# Design review of a nanobody against a bacterial cyclophilin-like domain

The surface covered by this nanobody consisted mostly of loops, flanking a few strand residues, on a bacterial cyclophilin-like domain-containing protein. It mixed aromatic rings and small nonpolar residues with exposed backbone and several charged side chains. All structures and outcomes described here were computed, and none came from a binding measurement.

Target sequence: MKIKISIEGGDVLTATMEDNSAARDFVSLLPITLEMNDFAGTEKAAGSLPKNLSTEDAPQGHKPEAGDLAHYAPWNNLAAFYKADKYAGGLVLLGRIDGDPSALDIAYSITVTIEQLN

Starting nanobody (VHH) sequence: QVQLQESGGGLVQPGGSLRLSCAASGRTEGNYIMGWFRQAPGKGREFVASIIWNGGWSDYTDSVKGRFTISRDNAKNTMYLQMNNLKPEDTATYYCARSEPKYLRRDESDYDHWGQGTQVTVSS

Computed backbone of the complex, before any changes:
């Protein structure tokens, strides 16, 4: 399963989604437009998603790598990592950005429209 | 300023149980992370469990999963660690810790405030 991430006024990225409950629930919300803020210099993070994602099959947490598209269950958000970060309990991998995530490595907030490809 | 005080440590036989408490005073409003770490003699301080104060999400190191339960009582500003089926390798000084509201972390360097520690000894 692939998705398209269109940055308003900027690049278009694609991502390949994981086969897990949270990723399937996230895809069911598409198309969606999100304002994503820079967080900690490692990721862009949105505010709360319109509904909770199932984490029934998720590991307890995840150590994010550059390119990871993840859900932080405690805040019910979407996070797109352009740099690696430490392990976080409650972080669930949703998918991975295809290729270089560096388009996200900017200090200001962006608006993205995310949609299913195909 | 946050002040943290552990209690409830002691000597227990293998298979036994203890309940640790961590009373917090000072800035207690908002959402923050509380954790338990332990340090055996001659070893570094290692992660045991953590919890997001509001919301109740928790994380555990693998060796205690299923045996230890972290919880909190918001009204008393107190975190607990229920330790069941204790083993000699659980012997350590147990510390409570607190960090600003962010990701549930396992590294001691991510925690800003620490208690004095309480001794847990598991021996025949």
């Amino acid at each position: 399963m692939k998705i398209k991430i269109s940055i308003e006024g900027g690049d278009v990225l694609t991502a390949t989604m994981e086969d897990n409950s949270a990723a399937r629930d996230f895809v069911s919300l598409l198309p969606i437009t999100l304002e994503m803020n820079d967080f900690a210099g490692t990721e862009k993070a949105a505010g709360s998603l319109p509904k909770n994602l199932s984490t029934e099959d998720a590991p307890q947490g995840h150590k994010p790598e550059a390119g990871d598209l993840a859900h932080y269950a405690p805040w019910n958000n979407l996070a797109a990592f352009y740099k690696a970060d430490k392990y976080a309990g409650g972080l669930v991998l949703l998918g991975r950005i295809d290729g270089d995530p560096s388009a996200l490595d900017i200090a200001y907030s962006i608006t993205v429209t995310i949609e299913q490809l195909n | 300023q946050v002040q943290l005080q552990e209690s409830g440590g002691g000597l227990v036989q293998p298979g036994g149980s203890l309940r640790l408490s961590c009373a917090a005073s000072g800035r207690t409003e908002g959402n923050y992370i509380m954790g338990w770490f332990r340090q055996a003699p001659g070893k570094g301080r290692e992660f045991v469990a953590s919890i997001i104060w509001n919301g109740g999400w928790s994380d555990y190191t693998d060796s205690v999963k299923g045996r230890f339960t972290i919880s909190r009582d918001n009204a008393k500003n107190t975190m607990y660690l229920q330790m069941n089926n204790l083993k000699p390798e659980d012997t350590a000084t147990y510390y409570c810790a607190r960090s600003e509201p962010k990701y549930l972390r396992r590294d001691e360097s991510d925690y800003d405030h620490w208690g004095q520690g309480t001794q847990v000894t598991v021996s025949s």

Residues are numbered sequentially along each chain, without an antibody numbering scheme. At the start, the binder's CDR2 lay over target Ala73 and Pro74 and reached Tyr87, while nearby framework residues touched target Gln60. CDR3 covered the target's strand residues Phe39, Glu43 and Tyr72, along with its loop from Asp85 to Gly89. Each variant was compared with its parent sequence, meaning the best design up to that point.

## R106K

Binder Arg106, in CDR3, lay against target Tyr87 and hydrogen-bonded to it. With lysine there, the variant ranked lower than the parent sequence. It could not be placed reliably on the target, so its contacts were unknown. Lysine keeps the positive charge, which suggested that arginine's flat guanidinium group offered something beyond charge.

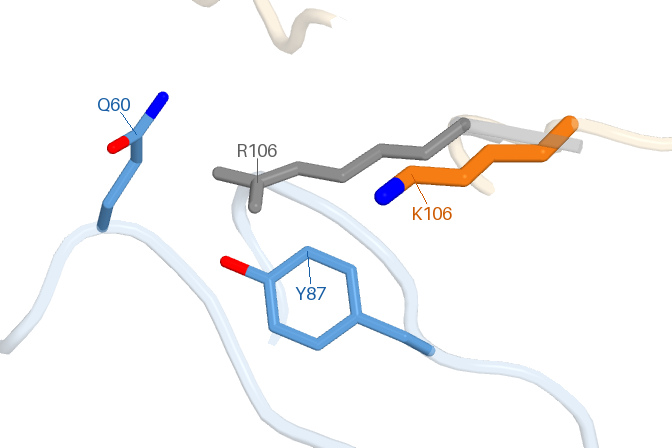
R106K is shown with the old side chain in gray, the new one in orange, and target Gln60 and Tyr87 in blue. Only one of the repeated predictions is pictured each time, with dashes for its possible hydrogen bonds; the text counts only contacts that most of the models share.

## D59E

In CDR2, Asp59 hydrogen-bonded to target Tyr87 and touched both that residue and Gly89. Lengthening it to glutamate was disfavored by the calculation. No dependable binding geometry emerged. The extra methylene may have carried the carboxylate past its hydrogen-bonding partner.

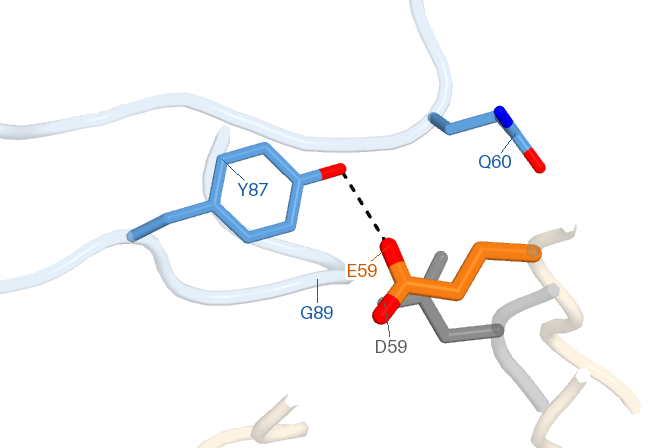
D59E is shown with target Gln60, Tyr87 and Gly89.

## R106G

Glycine removed the side chain through which binder Arg106 met target Tyr87. Predicted affinity decreased, and the arrangement of the complex became uncertain. Both the missing contact and a more flexible CDR3 could have contributed.

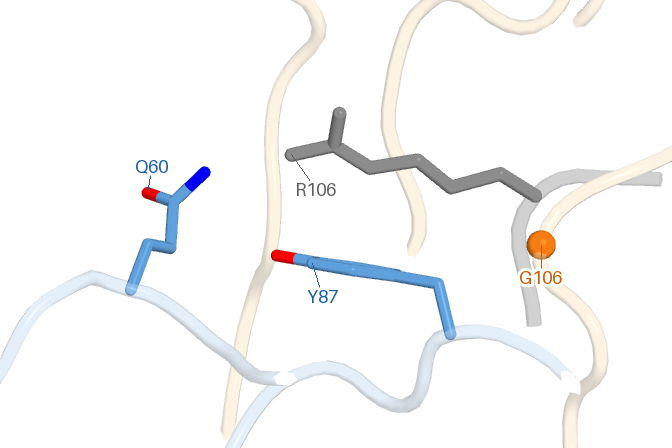
R106G is overlaid on the parent pose, beside target Gln60 and Tyr87.

## Y103S

The CDR3 residue Tyr103 sat among target Phe39, Tyr72 and Ala88 and formed a hydrogen bond with Glu43. The serine variant was a poorer predicted binder, with no well-defined pose. Serine retains a hydroxyl but was probably too short to reach the glutamate or fill the space left by the ring.

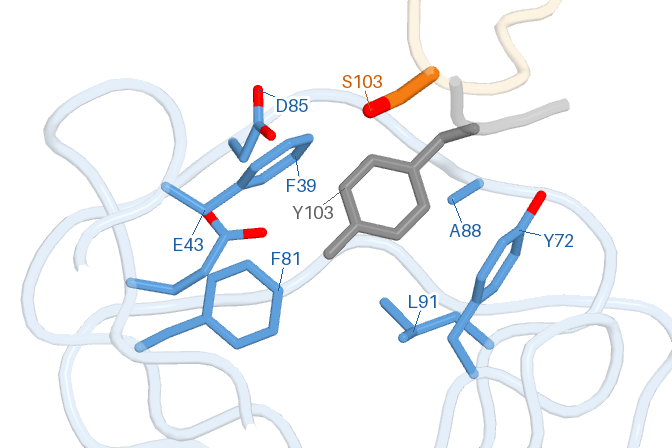
Y103S is overlaid on the parent pose, among target residues including Phe39, Glu43, Tyr72 and Ala88.

## W57L

Leucine replaced Trp57 of CDR2, which rested on target Ala73 and Pro74. The result was inferior by the score, and its placement was unresolved. A branched aliphatic side chain may cover this small nonpolar patch less well than a broad indole.

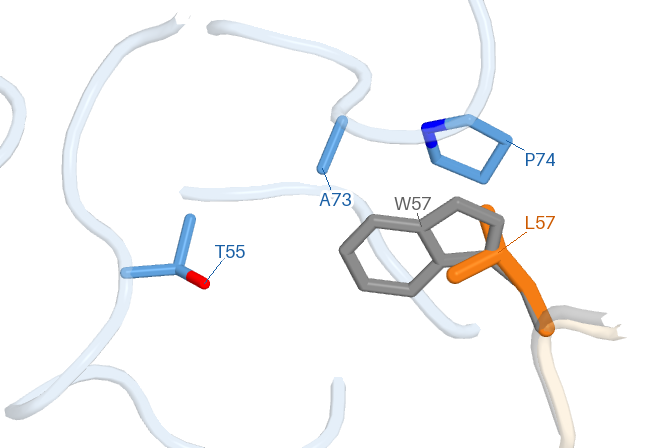
W57L is overlaid on the parent pose, with target Thr55, Ala73 and Pro74.

## I52R

Ile52, also in CDR2, touched only target Pro74. Its mutation to arginine ranked lower. The model gave no trustworthy contacts, although a charged group could have been costly to bury beside a proline ring.

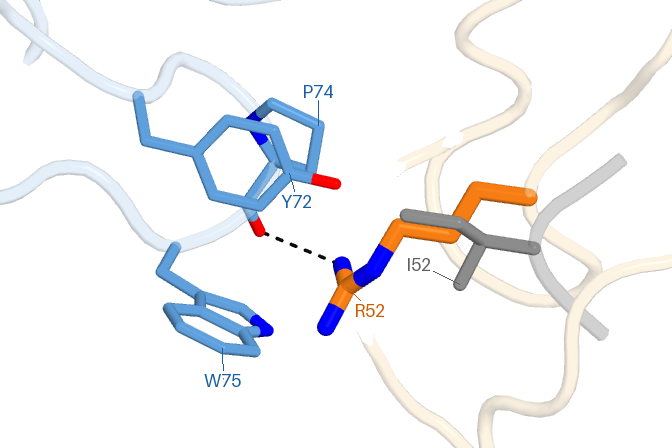
I52R is shown with target Tyr72, Pro74 and Trp75.

## W57M

This mutation exchanged binder Trp57, over target Ala73 and Pro74, for flexible methionine. The calculation disfavored it and did not settle on a binding mode. Together with the leucine result, this suggested that hydrophobicity alone was insufficient and that the size or flat face of the indole mattered.

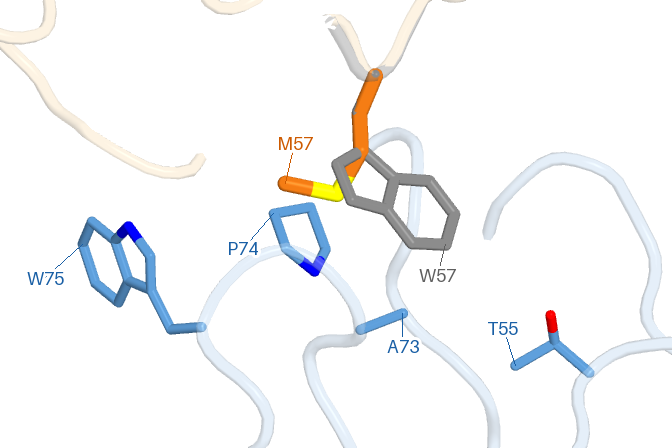
W57M is overlaid on the parent pose, near target Thr55, Ala73, Pro74 and Trp75.

## Y103H

Histidine took the place of binder Tyr103, which contacted target Phe39, Tyr72 and Ala88 and hydrogen-bonded to Glu43. Predicted affinity decreased, and no reliable complex was obtained. The smaller, more polar ring probably could not span the same partners.

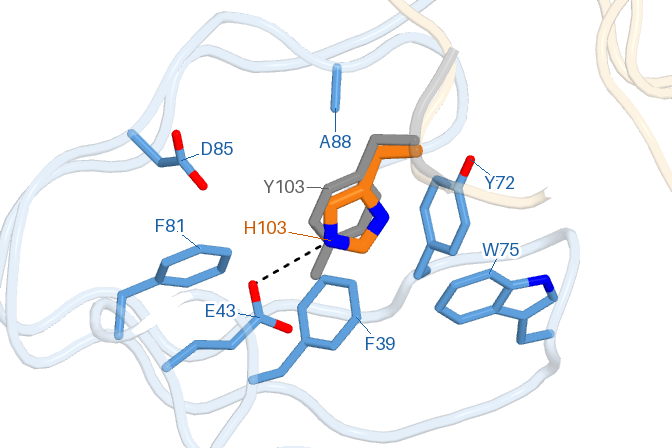
Y103H is shown among target residues including Phe39, Glu43, Tyr72 and Ala88.

## L104F

Leu104 in CDR3 used its backbone to hydrogen-bond with target Tyr72 and with the backbone of Gly89, against which it also nestled. Phenylalanine here made a poorer predicted binder, whose position on the target was uncertain. A bulkier, stiffer side chain may have hindered the close approach that those backbone bonds require.

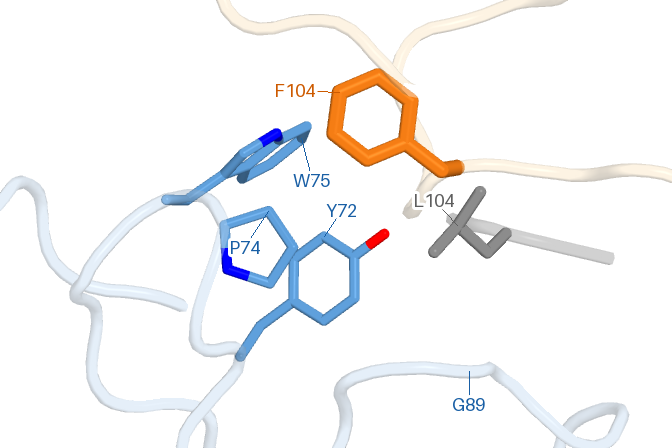
L104F is shown with target Tyr72, Pro74, Trp75 and Gly89.

## R106M

Methionine put a long, neutral side chain where binder Arg106 had leaned on and hydrogen-bonded to target Tyr87. The variant was inferior by the score and lacked a credible pose. Since lysine, glycine and methionine all fell short, arginine's combination of reach, planarity and hydrogen-bond donors seemed to be what suited this tyrosine.

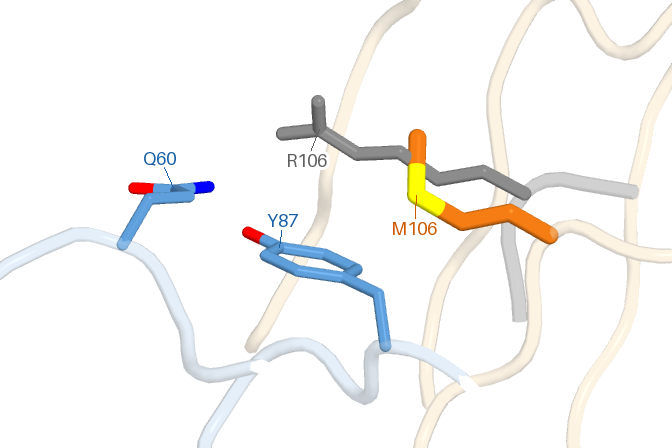
R106M is shown beside target Gln60 and Tyr87.

## I52Y

Binder Ile52, whose sole partner was target Pro74, was changed to tyrosine. The variant ranked far higher and became the parent sequence.

Tyr52 kept the proline contact, and it also lay against target Tyr72 and hydrogen-bonded to it. Elsewhere, binder Tyr103 gained a contact with target Trp75, while the backbone of binder Lys102 lost its hydrogen bond to target Tyr72. The likely benefit was that one longer, aromatic side chain now joined a loop residue and a strand residue of the target, supplying both nonpolar surface and a polar bond.

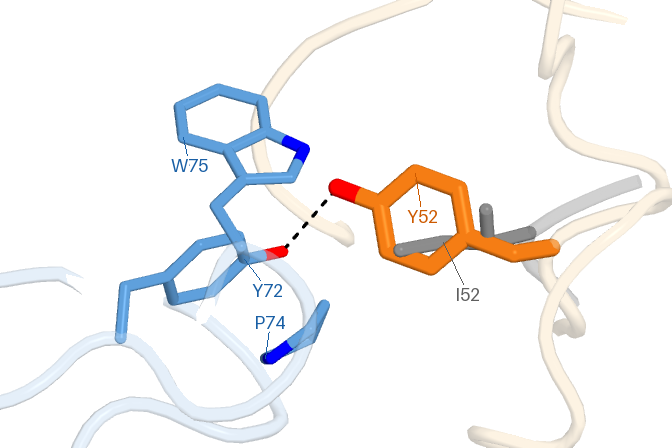
I52Y is shown with target Tyr72, Pro74 and Trp75.

## Y103R

In the I52Y parent sequence, binder Tyr103 touched target Phe39, Glu43, Tyr72, Trp75 and Ala88, with a hydrogen bond to the glutamate. Arginine at this position was disfavored by the calculation.

Arg103 formed a salt bridge with target Glu43 and still met Tyr72, Trp75 and Ala88, but it no longer fitted against Phe39 or Glu43. Binder Arg105 also lost a hydrogen bond to the backbone of target Lys86, along with a close approach to that residue's positive charge. The salt bridge apparently did not repay the loss of a ring in these largely aromatic surroundings.

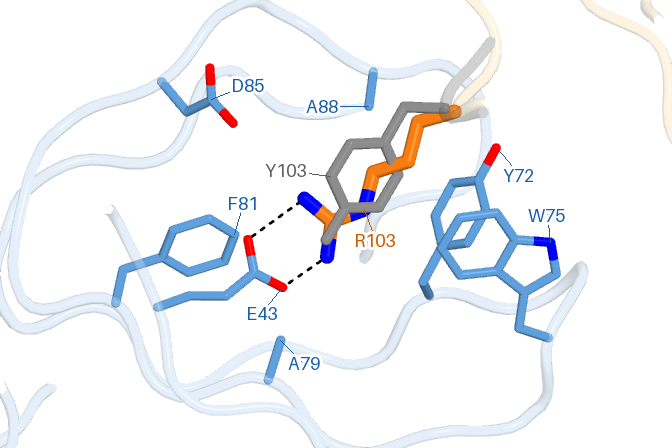
Y103R is shown among target residues including Glu43, Tyr72, Trp75 and Ala88.

## P101A

Pro101 in CDR3 had no persistent contact with the target. When it was mutated to alanine, predicted affinity increased, and P101A was carried forward with I52Y.

Ala101 made no lasting contact either, so its own interactions did not explain the gain. However, binder Lys102 now reached target Phe39, binder Asp110 settled against target Lys86, and binder Arg105 no longer lay close to that lysine's like charge. Releasing proline's backbone constraint may have let the loop seat its other residues better.

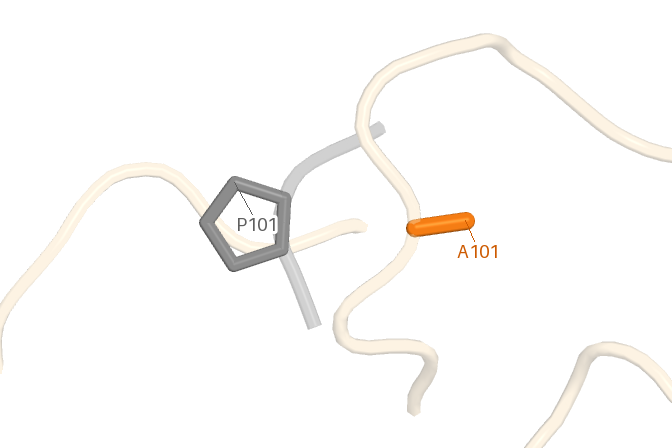
P101A is shown with the parent binder overlaid on the variant's pose and no target residue near enough to draw.

## K102Y

Tyrosine replaced the CDR3 residue Lys102, which at this stage touched only target Phe39. The variant was superior by the score, and the mutation joined I52Y and P101A in the parent sequence.

Tyr102 contacted target Phe39, Tyr72 and Trp75 and hydrogen-bonded to Asn77. Asn31 of CDR1 also came against target Trp75. Around target Lys86, the snug contact from binder Asp110 was lost and the like charge of binder Arg105 drew near again. Fitting a ring among the target's aromatic residues, with a polar partner available, plausibly outweighed those changes.

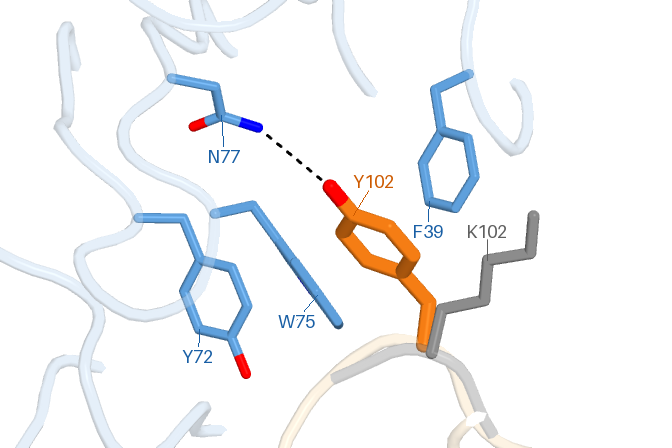
K102Y is shown with target Phe39, Tyr72, Trp75 and Asn77.

## Y52R

Binder Tyr52 now lay against target Tyr72, Pro74 and Trp75 and retained its hydrogen bond to Tyr72. Substituting arginine gave a much poorer predicted binder.

Arg52 still hydrogen-bonded to target Tyr72 and touched Pro74 and Trp75, and binder Tyr102 gained a backbone hydrogen bond to Tyr72. What disappeared was the close packing between position 52 and that target tyrosine. This loss, perhaps with the cost of partly burying a charge, was the likely cause, and it agreed with the earlier I52R result.

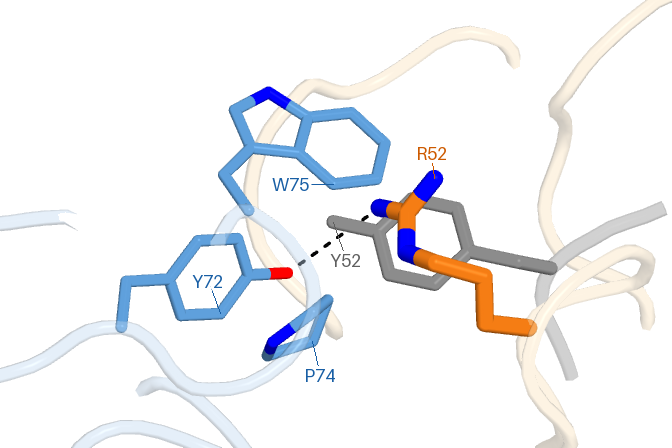
Y52R is shown with target Tyr72, Pro74 and Trp75.

## Y103H in the I52Y, P101A, K102Y background

In this parent sequence, binder Tyr103 hydrogen-bonded to target Glu43 and fitted against Glu43, Tyr72 and Ala88. With histidine in its place, predicted affinity decreased sharply.

His103 stayed in contact with target Tyr72 and Ala88 but lost both interactions with Glu43. Binder Asn31 also left target Trp75. Near target Lys86, binder Asp110 regained its close fit and the like-charge approach of binder Arg105 disappeared, without rescuing the variant. Histidine had now been disfavored in both backgrounds, probably because it lacked tyrosine's reach to the glutamate.

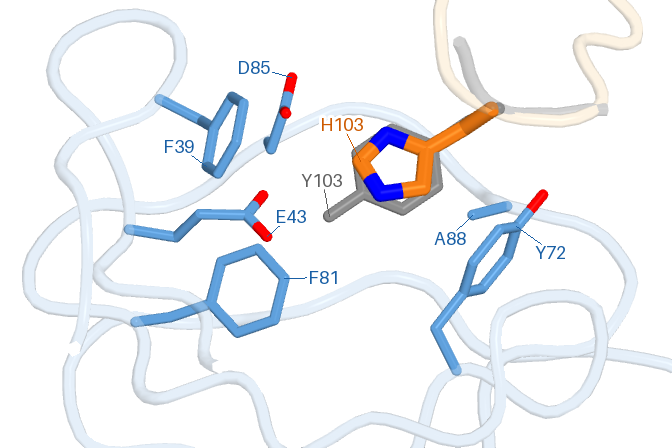
Y103H is shown with target residues including Phe39, Glu43, Tyr72 and Ala88.

## L104Y

Binder Leu104, which adjoined target Gly89 and made backbone hydrogen bonds to it and to Tyr72, was changed to tyrosine. The calculation strongly disfavored this variant and left its binding mode undetermined. As with phenylalanine, an aromatic ring may have been too bulky where the two backbones met.

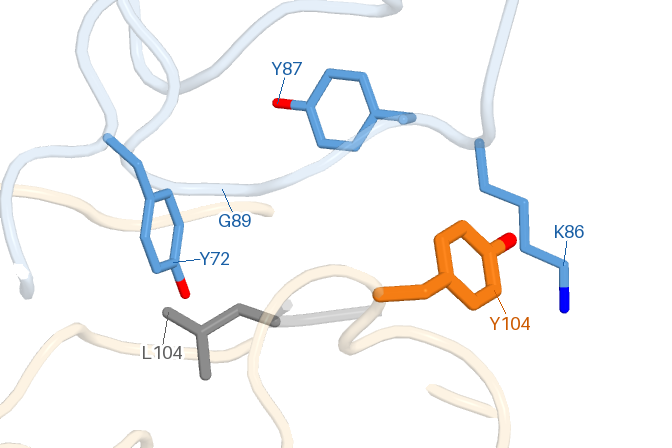
L104Y is shown with target Tyr72, Lys86, Tyr87 and Gly89.

## Y52E

Glutamate replaced binder Tyr52, which hydrogen-bonded to target Tyr72 and contacted it along with Pro74 and Trp75. The variant ranked far lower, and no pose could be assigned with confidence. Both positive and negative side chains had now been disfavored here, which pointed to a preference for a neutral residue against these rings.

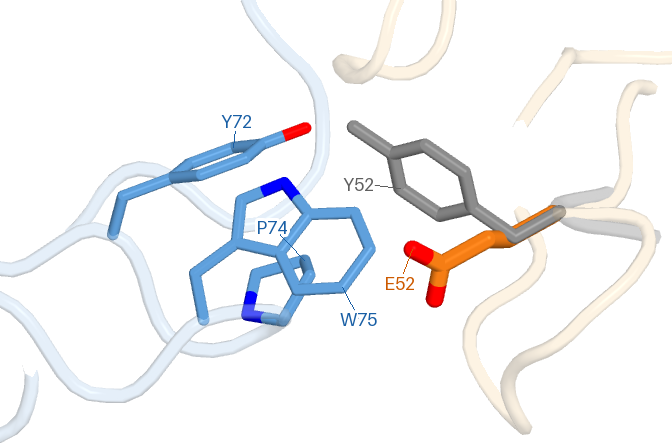
Y52E is overlaid on the parent pose, with target Tyr72, Pro74 and Trp75.

## The design carrying I52Y, P101A and K102Y

The best design overall combined I52Y, P101A and K102Y, and it was a far better predicted binder than the starting nanobody. Its interface was modelled with confidence.

Final sequence: QVQLQESGGGLVQPGGSLRLSCAASGRTEGNYIMGWFRQAPGKGREFVASIYWNGGWSDYTDSVKGRFTISRDNAKNTMYLQMNNLKPEDTATYYCARSEAYYLRRDESDYDHWGQGTQVTVSS

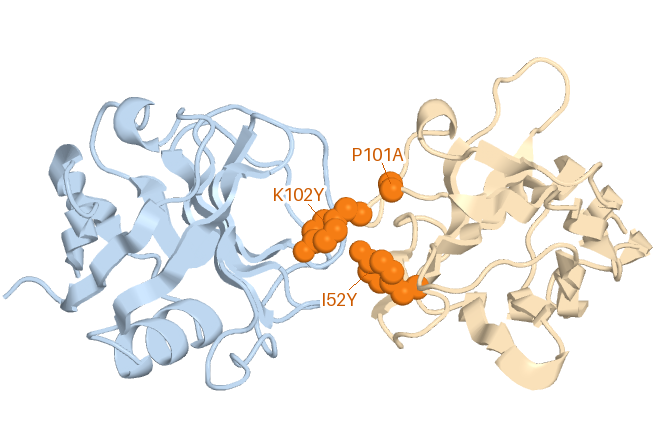
The whole final complex is shown with the target in pale blue, the binder in pale orange, and the side chains changed by I52Y, P101A and K102Y as orange spheres.

## What the predictions favor on this target

The predictions favored neutral aromatic side chains that could also hydrogen-bond around target Phe39, Tyr72, Pro74 and Trp75. Tyrosines at binder positions 52, 102 and 103 all touched target Tyr72, and each had its own polar partner on the target: Tyr72, Asn77 and Glu43, respectively. Alanine was preferred to proline at binder position 101, probably through its effect on the loop.

Around this core, the calculation preferred binder Trp57 over target Ala73 and Pro74, binder Leu104 beside target Gly89, and binder Asp59 and Arg106 as partners for target Tyr87. The reasons for these preferences were less certain, because none of their replacements gave a reliable pose. Binder Arg105 and Asp110 formed salt bridges with target Asp85 and Lys86, respectively. Binder Tyr60 and Lys65 met target Gln60, and binder Asn31 touched target Trp75. These last five binder residues were never mutated, so their importance remained untested.

On the binder, the predictions argued against a charge at position 52, against serine, histidine or arginine at 103, and against aromatic bulk at 104. They also disfavored smaller aliphatic residues at 57, a longer acid at 59, and every replacement tried for Arg106. At positions 52 and 103, keeping a hydrogen bond or adding a salt bridge did not make up for losing tyrosine, which supplied a ring and a polar contact together.